# Side-chain replacements in a nanobody against Arabidopsis TFIIA subunit 2

The target was subunit 2 of transcription initiation factor IIA from Arabidopsis thaliana, part of the machinery that starts transcription by RNA polymerase II. The site lay near its amino terminus, where helices and adjoining loops presented a hydrophobic patch bordered by polar and charged side chains.

Target sequence: MATFELYRRSTIGMCLTETLDEMVQSGTLSPELAIQVLVQFDKSMTEALESQVKTKVSIKGHLHTYRFCDNVWTFILQDAMFKSDDRQENVSRVKIVACDSKLLTQ

Starting nanobody: EVQLVESGGRLVRTGGSLRLSCAASGFISSSYYMGWFRQAPGKEREVVAAIHLGSGSTWHADFVKGRFTISRDNAKNTVYLQMNSLKPEDTAVYYCAAWNFLSARLEDELGYWGQGTQVTVSS

All structures and outcomes here were computed, not measured in an assay. Residues were numbered sequentially along each chain, without an antibody numbering scheme.

In the starting model, the binder's Tyr33, in CDR1, hydrogen-bonded to target Asp21. CDR2 met target Gln25, Ser30 and Pro31, while CDR3 covered the patch around target Ile35 and formed backbone hydrogen bonds with target Arg8. Each candidate was made from, and compared with, the best design so far, called the reference.

Candidate 1. Once Ser57→Thr, Leu102→Gln and Leu106→Tyr were made, the binder was predicted to grip the target about as tightly as the reference. Ser57, in CDR2, had rested against target Gln25. In CDR3, Leu102 had met target Arg8 and Thr17, and Leu106 had met target Val39. The new side chains could not be placed reliably, leaving this tolerance unexplained, and the starting design remained the reference.

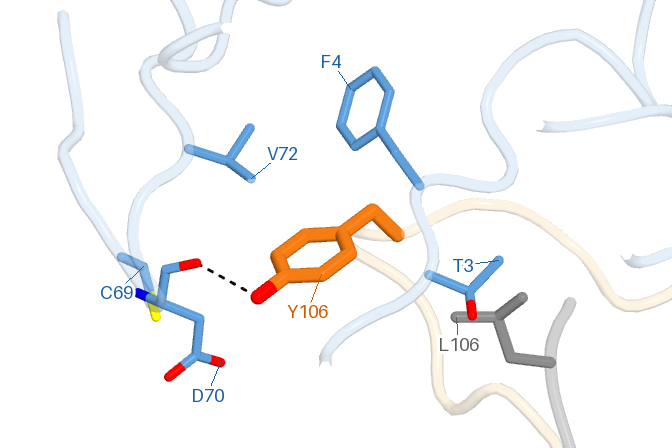
Leu106→Tyr with target Thr3, Phe4, Cys69, Asp70 and Val72, the old binder overlaid on the new model (old side chain gray, new orange, target residues blue). Dashes in these pictures mark polar contacts in a single prediction; the text goes by what most predictions agree on, which may be fewer bonds.

Candidate 2. The variant with Trp59→Lys, Trp99→Leu and Phe101→Tyr was expected to bind more weakly than the reference and was dropped. Trp59 in CDR2 and Trp99 in CDR3 had both lain against target Pro31, while Phe101 had reached target Val24, Ala34, Ile35 and Leu38. Losing rings and adding polarity may have suited these nonpolar surfaces poorly, but the new arrangement was uncertain and no single replacement could be blamed.

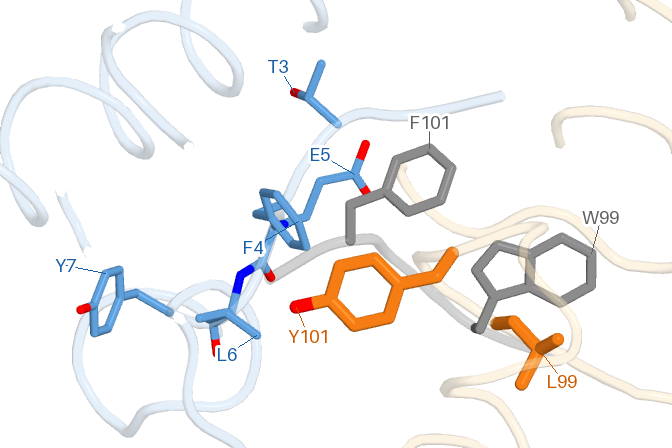
Phe101→Tyr and Trp99→Leu with target Thr3 through Tyr7, the old binder overlaid on the new model.

Candidate 3. In summary, Trp99→Met was a predicted setback and was not kept. It exchanged the broad, rigid ring against target Pro31 for a flexible chain whose position was unclear. Aromatic faces often stack well on proline, so loss of the ring was a plausible cause.

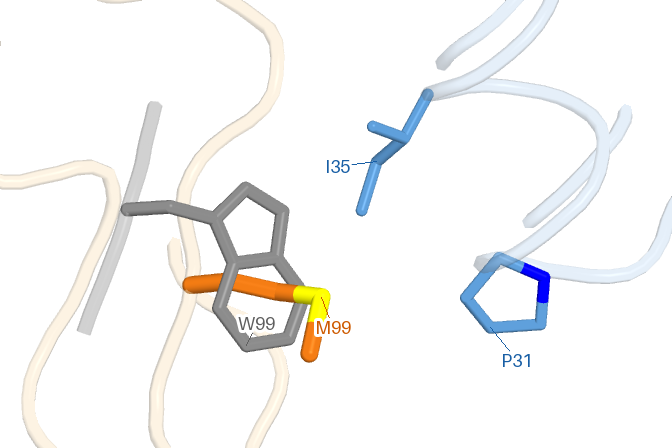
Trp99→Met with target Pro31 and Ile35.

Candidate 4. With His52→Asn, Phe101→Leu and Leu102→Gln in place, the modelled grip was about as tight as that of the reference, which stayed. His52, in CDR2, had touched target Gln25, Phe101 had occupied the hydrophobic patch, and Leu102 had leaned on target Arg8 and Thr17. No dependable geometry emerged for the replacements. A tie like this could have reflected either small effects or opposing ones that cancelled.

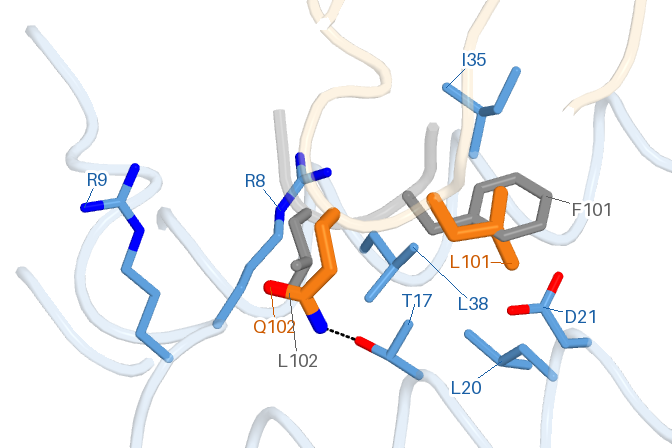
Phe101→Leu and Leu102→Gln with target Arg8, Thr17, Leu20, Asp21, Ile35 and Leu38.

Candidate 5. One would have expected the Leu102→His variant to bind more weakly than the reference, though with some doubt, and it was set aside. Leucine had offered a nonpolar surface to target Arg8 and Thr17. A flat, more polar imidazole may have fitted there less well, but the histidine's placement was too uncertain to show this.

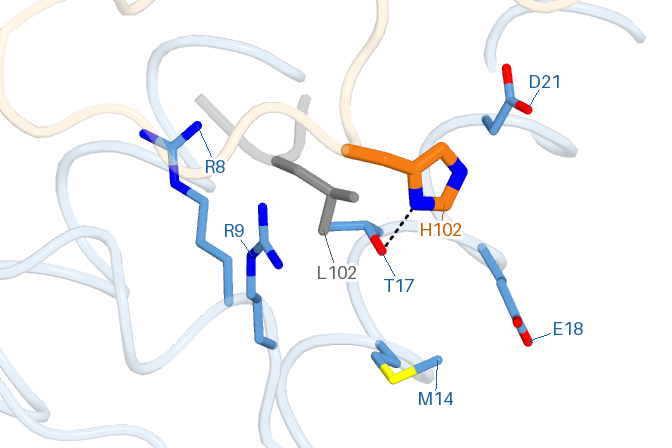
Leu102→His with target Arg8, Arg9, Met14, Thr17, Glu18 and Asp21.

Candidate 6. Ala104→Gln amounted to a computed setback, so alanine stayed. This CDR3 residue had nestled against target Ile35 while its backbone hydrogen-bonded to target Arg8. Glutamine could not be located with confidence, but a long polar side chain might have crowded a spot suited to a methyl group and disturbed that bond.

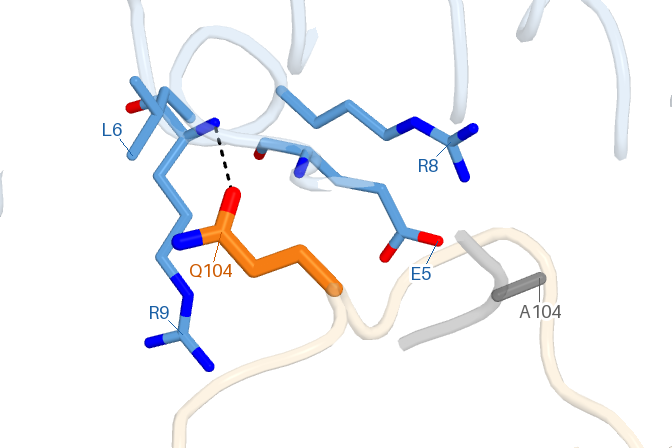
Ala104→Gln with target Glu5, Leu6, Arg8 and Arg9, the old binder overlaid on the new model.

Candidate 7. Once Ser57→Gly, Trp99→Phe and Phe101→Leu were made, the binder was predicted to grip far more tightly, and it became the reference. Gly57 only grazed target Gln25. Phe99 kept a ring against target Pro31 and also reached Ile35. Leu101 preserved the backbone bond to target Arg8 and traded contact with Val24 for Leu20. Elsewhere, binder Trp59 spread onto target Gly27 and Leu29, while binder Leu106 and Leu110 left target Val39 and Ile35, respectively. The smaller side chains may have let the loops settle more snugly, although this comparison could not divide the credit.

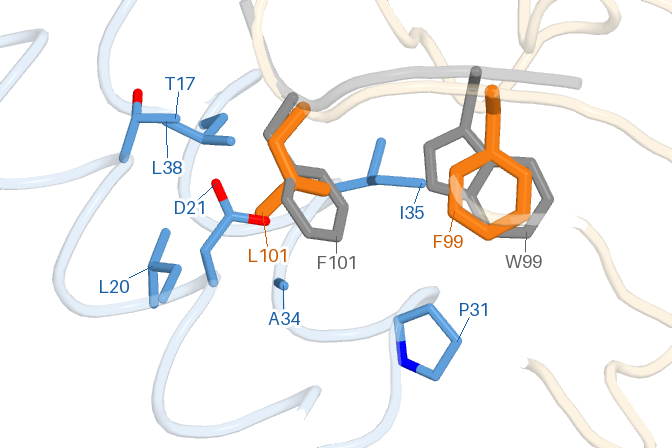
Phe101→Leu and Trp99→Phe with target Leu20, Asp21, Pro31, Ala34, Ile35 and Leu38.

Candidate 8. The variant carrying Gly57→Thr, Thr58→Asn and Ser103→His was expected to bind far more weakly than the new reference and was discarded. The old residues had made only glancing contact: Gly57 with target Gln25, Thr58 with target Val24 through Gly27, and Ser103 with target Glu5 and Arg8. Added bulk or altered loop shape might have mattered, but without a trustworthy structure the cause remained open.

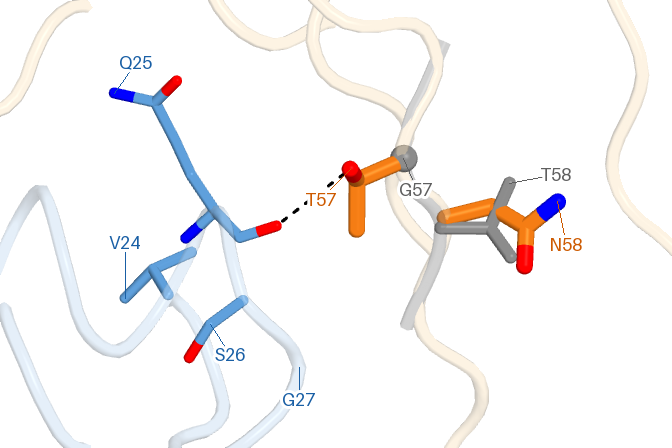
Gly57→Thr and Thr58→Asn with target Val24 through Gly27, the old binder overlaid on the new model.

Candidate 9. In summary, Leu106→Met was a neutral change in the prediction and was not adopted. Leucine had been lying against target Ile35 and Gln36, whereas methionine only brushed Ile35. Binder Phe99 and Leu101 also lost some hydrophobic contact. New hydrogen bonds, including one between the backbones of binder Thr58 and target Gly27, may have compensated.

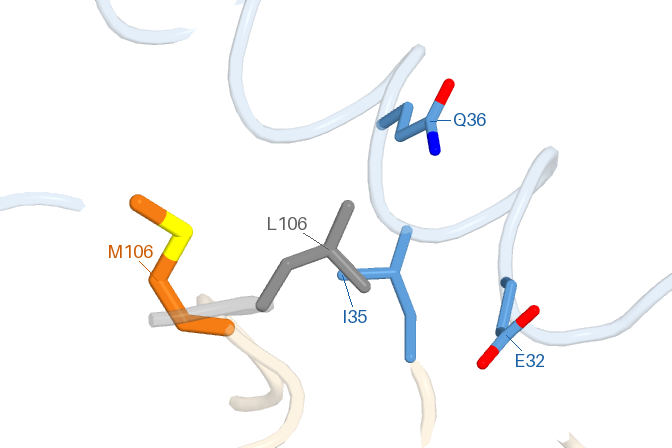
Leu106→Met with target Glu32, Ile35 and Gln36.

Candidate 10. After Gly54→Ile, Leu102→Ile and Leu106→Trp, the modelled grip was looser, and the reference stood. Position 54, in CDR2, had no consistent target contact before or after. Ile102 kept target Thr17 and added Arg8, while Trp106 kept target Ile35 and Gln36 and added Glu32. However, binder His52 lost its hydrogen bond to target Gln25, and binder Phe99 and Leu101 parted from target Ile35 and Leu38, respectively. The local gains seemed to come at the expense of the wider fit.

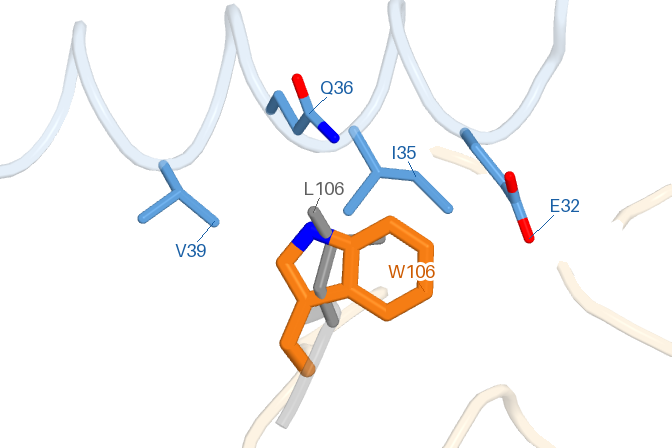
Leu106→Trp with target Glu32, Ile35, Gln36 and Val39.

Candidate 11. One would have expected the His52→Asn variant to bind about as tightly as the reference, so histidine remained. Asparagine still touched target Gln25 but lacked histidine's hydrogen bond to it, and CDR3 covered less of target Ile35. A backbone bond from binder Thr58 to target Gly27 and contact between binder Glu107 and target Glu32 appeared, perhaps offsetting those losses.

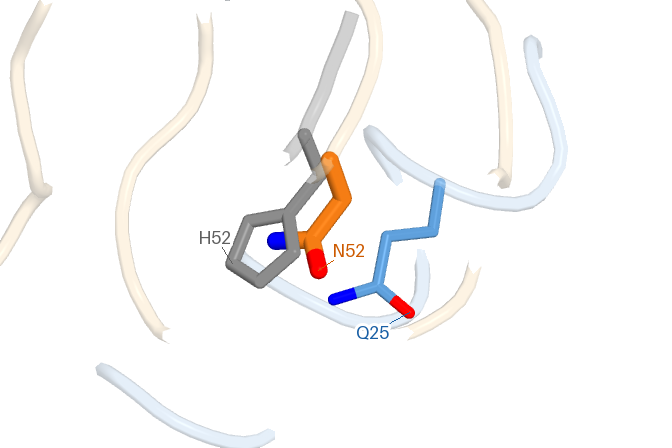
His52→Asn with target Gln25.

Candidate 12. Leu101→Phe came out as a predicted setback, and leucine was retained. The restored ring kept the backbone bond to target Arg8 but touched Val24 instead of Leu20, and binder Leu102 lost contact with target Thr17. Gains by binder Arg105 and Leu110 apparently did not make up for this. By isolating position 101, the reversal suggested that leucine had supplied part of candidate 7's advantage, perhaps because its branched shape fitted better between the target's helices.

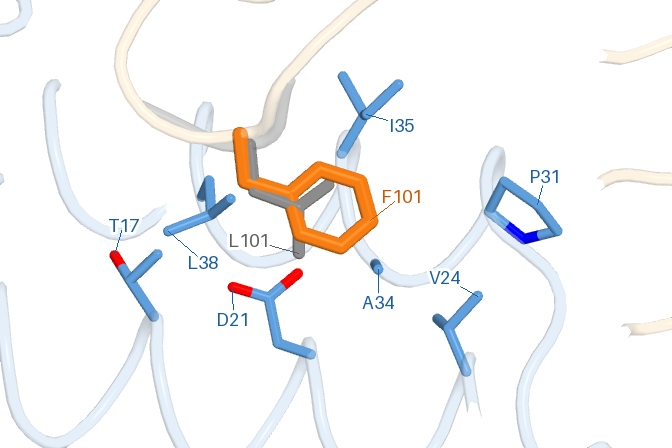
Leu101→Phe with target Thr17, Asp21, Val24, Pro31, Ala34, Ile35 and Leu38.

Candidate 13. Once Ser103→Thr was made, the binder was predicted to grip slightly more tightly, and it became the reference. Serine had skimmed target Glu5 and Arg8, and threonine lay just as lightly by Arg8 and Arg9. These contacts did not explain the gain, though threonine's branching might have steadied CDR3.

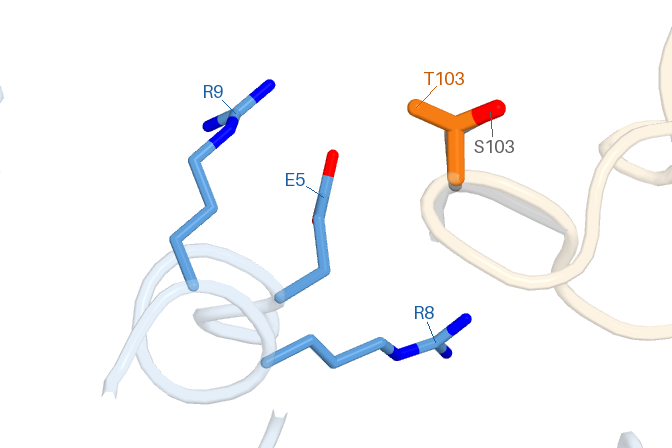
Ser103→Thr with target Glu5, Arg8 and Arg9.

Candidate 14. The Trp59→Tyr variant was expected to bind about as tightly as the reference and was not carried forward. Tyrosine covered target Gly27, Leu29, Ser30 and Pro31 just as tryptophan had, suggesting that either aromatic face suited this stretch. Meanwhile, binder Arg105 switched its salt bridge from target Glu5 to Asp42 and approached the like charge of target Arg8.

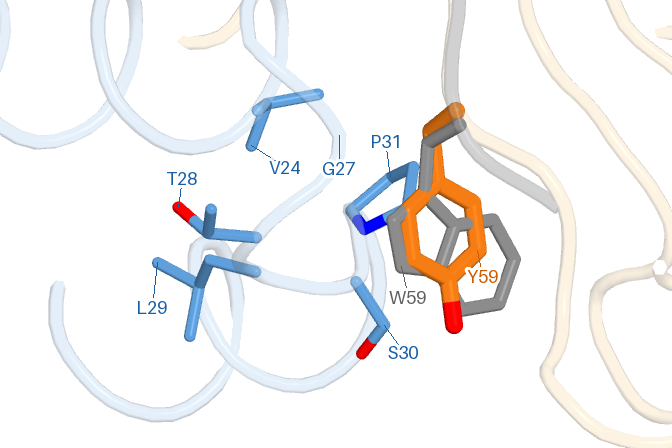
Trp59→Tyr with target Val24 and Gly27 through Pro31.

Candidate 15. In summary, Glu107→Gly was a computed improvement and gave the next reference. Neither residue at this CDR3 position touched the target consistently, so direct contacts offered no explanation. Removing a negative charge might have eased repulsion from target Glu32, or glycine might have allowed a more comfortable turn in the loop.

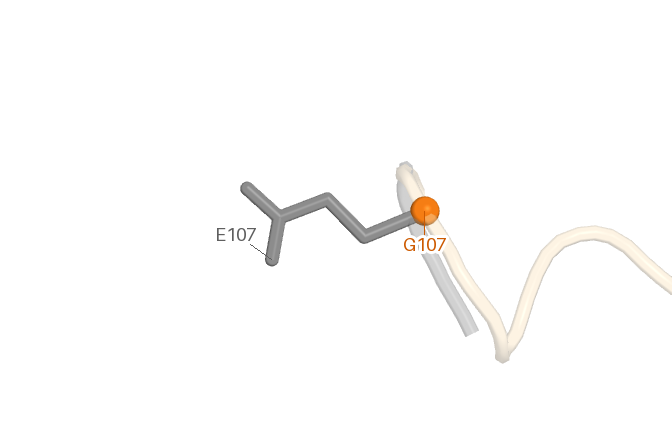
Glu107→Gly, with no target residue near enough to be drawn.

Candidate 16. With Leu106→Val made, the predicted grip was probably looser than that of the reference, and leucine stayed. It had sat against target Ile35 and Gln36, whereas valine only skirted those residues and Val39. One carbon shorter, valine may have lacked the reach to meet this helix.

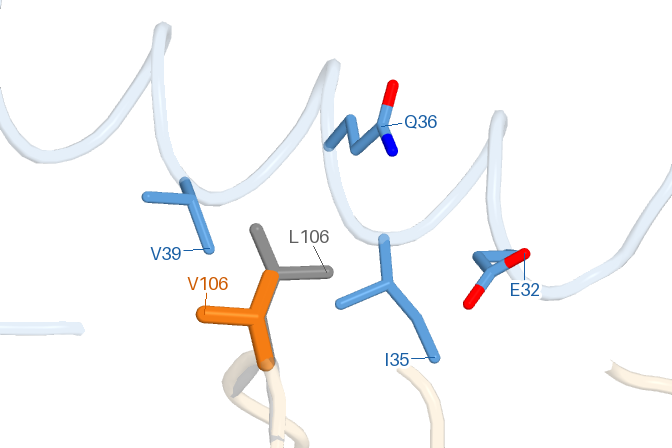
Leu106→Val with target Glu32, Ile35, Gln36 and Val39.

Candidate 17. One would have expected the Trp59→Tyr variant, now also carrying Gly107, to bind about as tightly as the reference, which was kept. Tyrosine again reproduced tryptophan's contacts with target Gly27, Leu29, Ser30 and Pro31. The binder's framework Val47 gained a backbone hydrogen bond to target Glu32, and binder Arg105 again neared target Arg8. The repeated tie supported the view that either ring could serve.

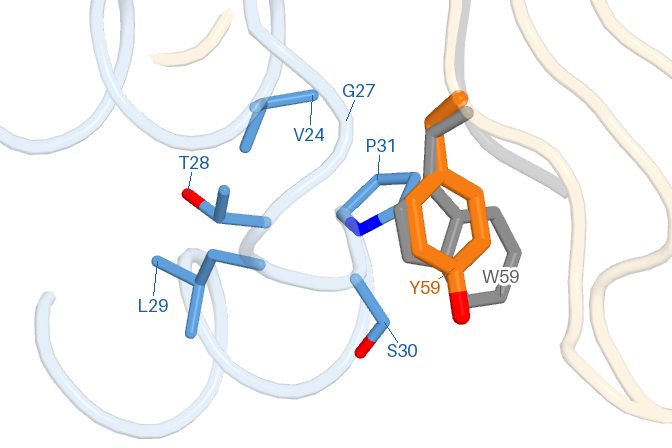
Trp59→Tyr with target Val24, Gly27, Thr28, Leu29, Ser30 and Pro31.

The best design overall was candidate 15, which carried Ser57→Gly, Trp99→Phe, Phe101→Leu, Ser103→Thr and Glu107→Gly. It was predicted to bind far better than the starting nanobody, with moderate confidence in its modelled interface.

Final nanobody: EVQLVESGGRLVRTGGSLRLSCAASGFISSSYYMGWFRQAPGKEREVVAAIHLGSGGTWHADFVKGRFTISRDNAKNTVYLQMNSLKPEDTAVYYCAAFNLLTARLGDELGYWGQGTQVTVSS

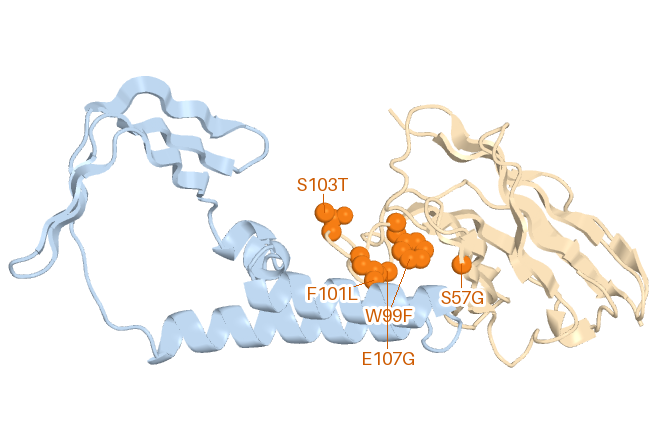
The final complex, with the target pale blue, the binder pale orange and the side chains that differed from the start as orange spheres.

Taken together, the predictions favored a compact hydrophobic CDR3 against this target. At binder position 101, leucine was preferred to phenylalanine for the patch formed by target Leu20, Ala34, Ile35 and Leu38. Aromatic rings suited the binder positions around target Pro31, with phenylalanine at 99 and either tryptophan or tyrosine at 59. Binder Ala104 and Leu106 covered target Ile35, and binder Leu102 met target Thr17.

Hydrogen bonds surrounded this core in the final model. Binder Tyr33 engaged target Asp21, binder His52, Ser55 and Thr58 engaged target Gln25, and the backbones of binder Leu101 and Ala104 held target Arg8. Asparagine was tolerated at 52. At the binder's margins, the predictions favored glycine at 107 and, slightly, threonine at 103, while glycine at 57 was never tested alone.

In the binder, the predictions argued against methionine at 99, glutamine at 104 and, less surely, histidine at 102 and valine at 106. They also disfavored the combined replacements that added bulk at 57 and 103 or at 54 and 106, though no single residue could be held responsible. Side chains that fitted the patch while preserving their neighbors' contacts appeared to matter more than sheer size.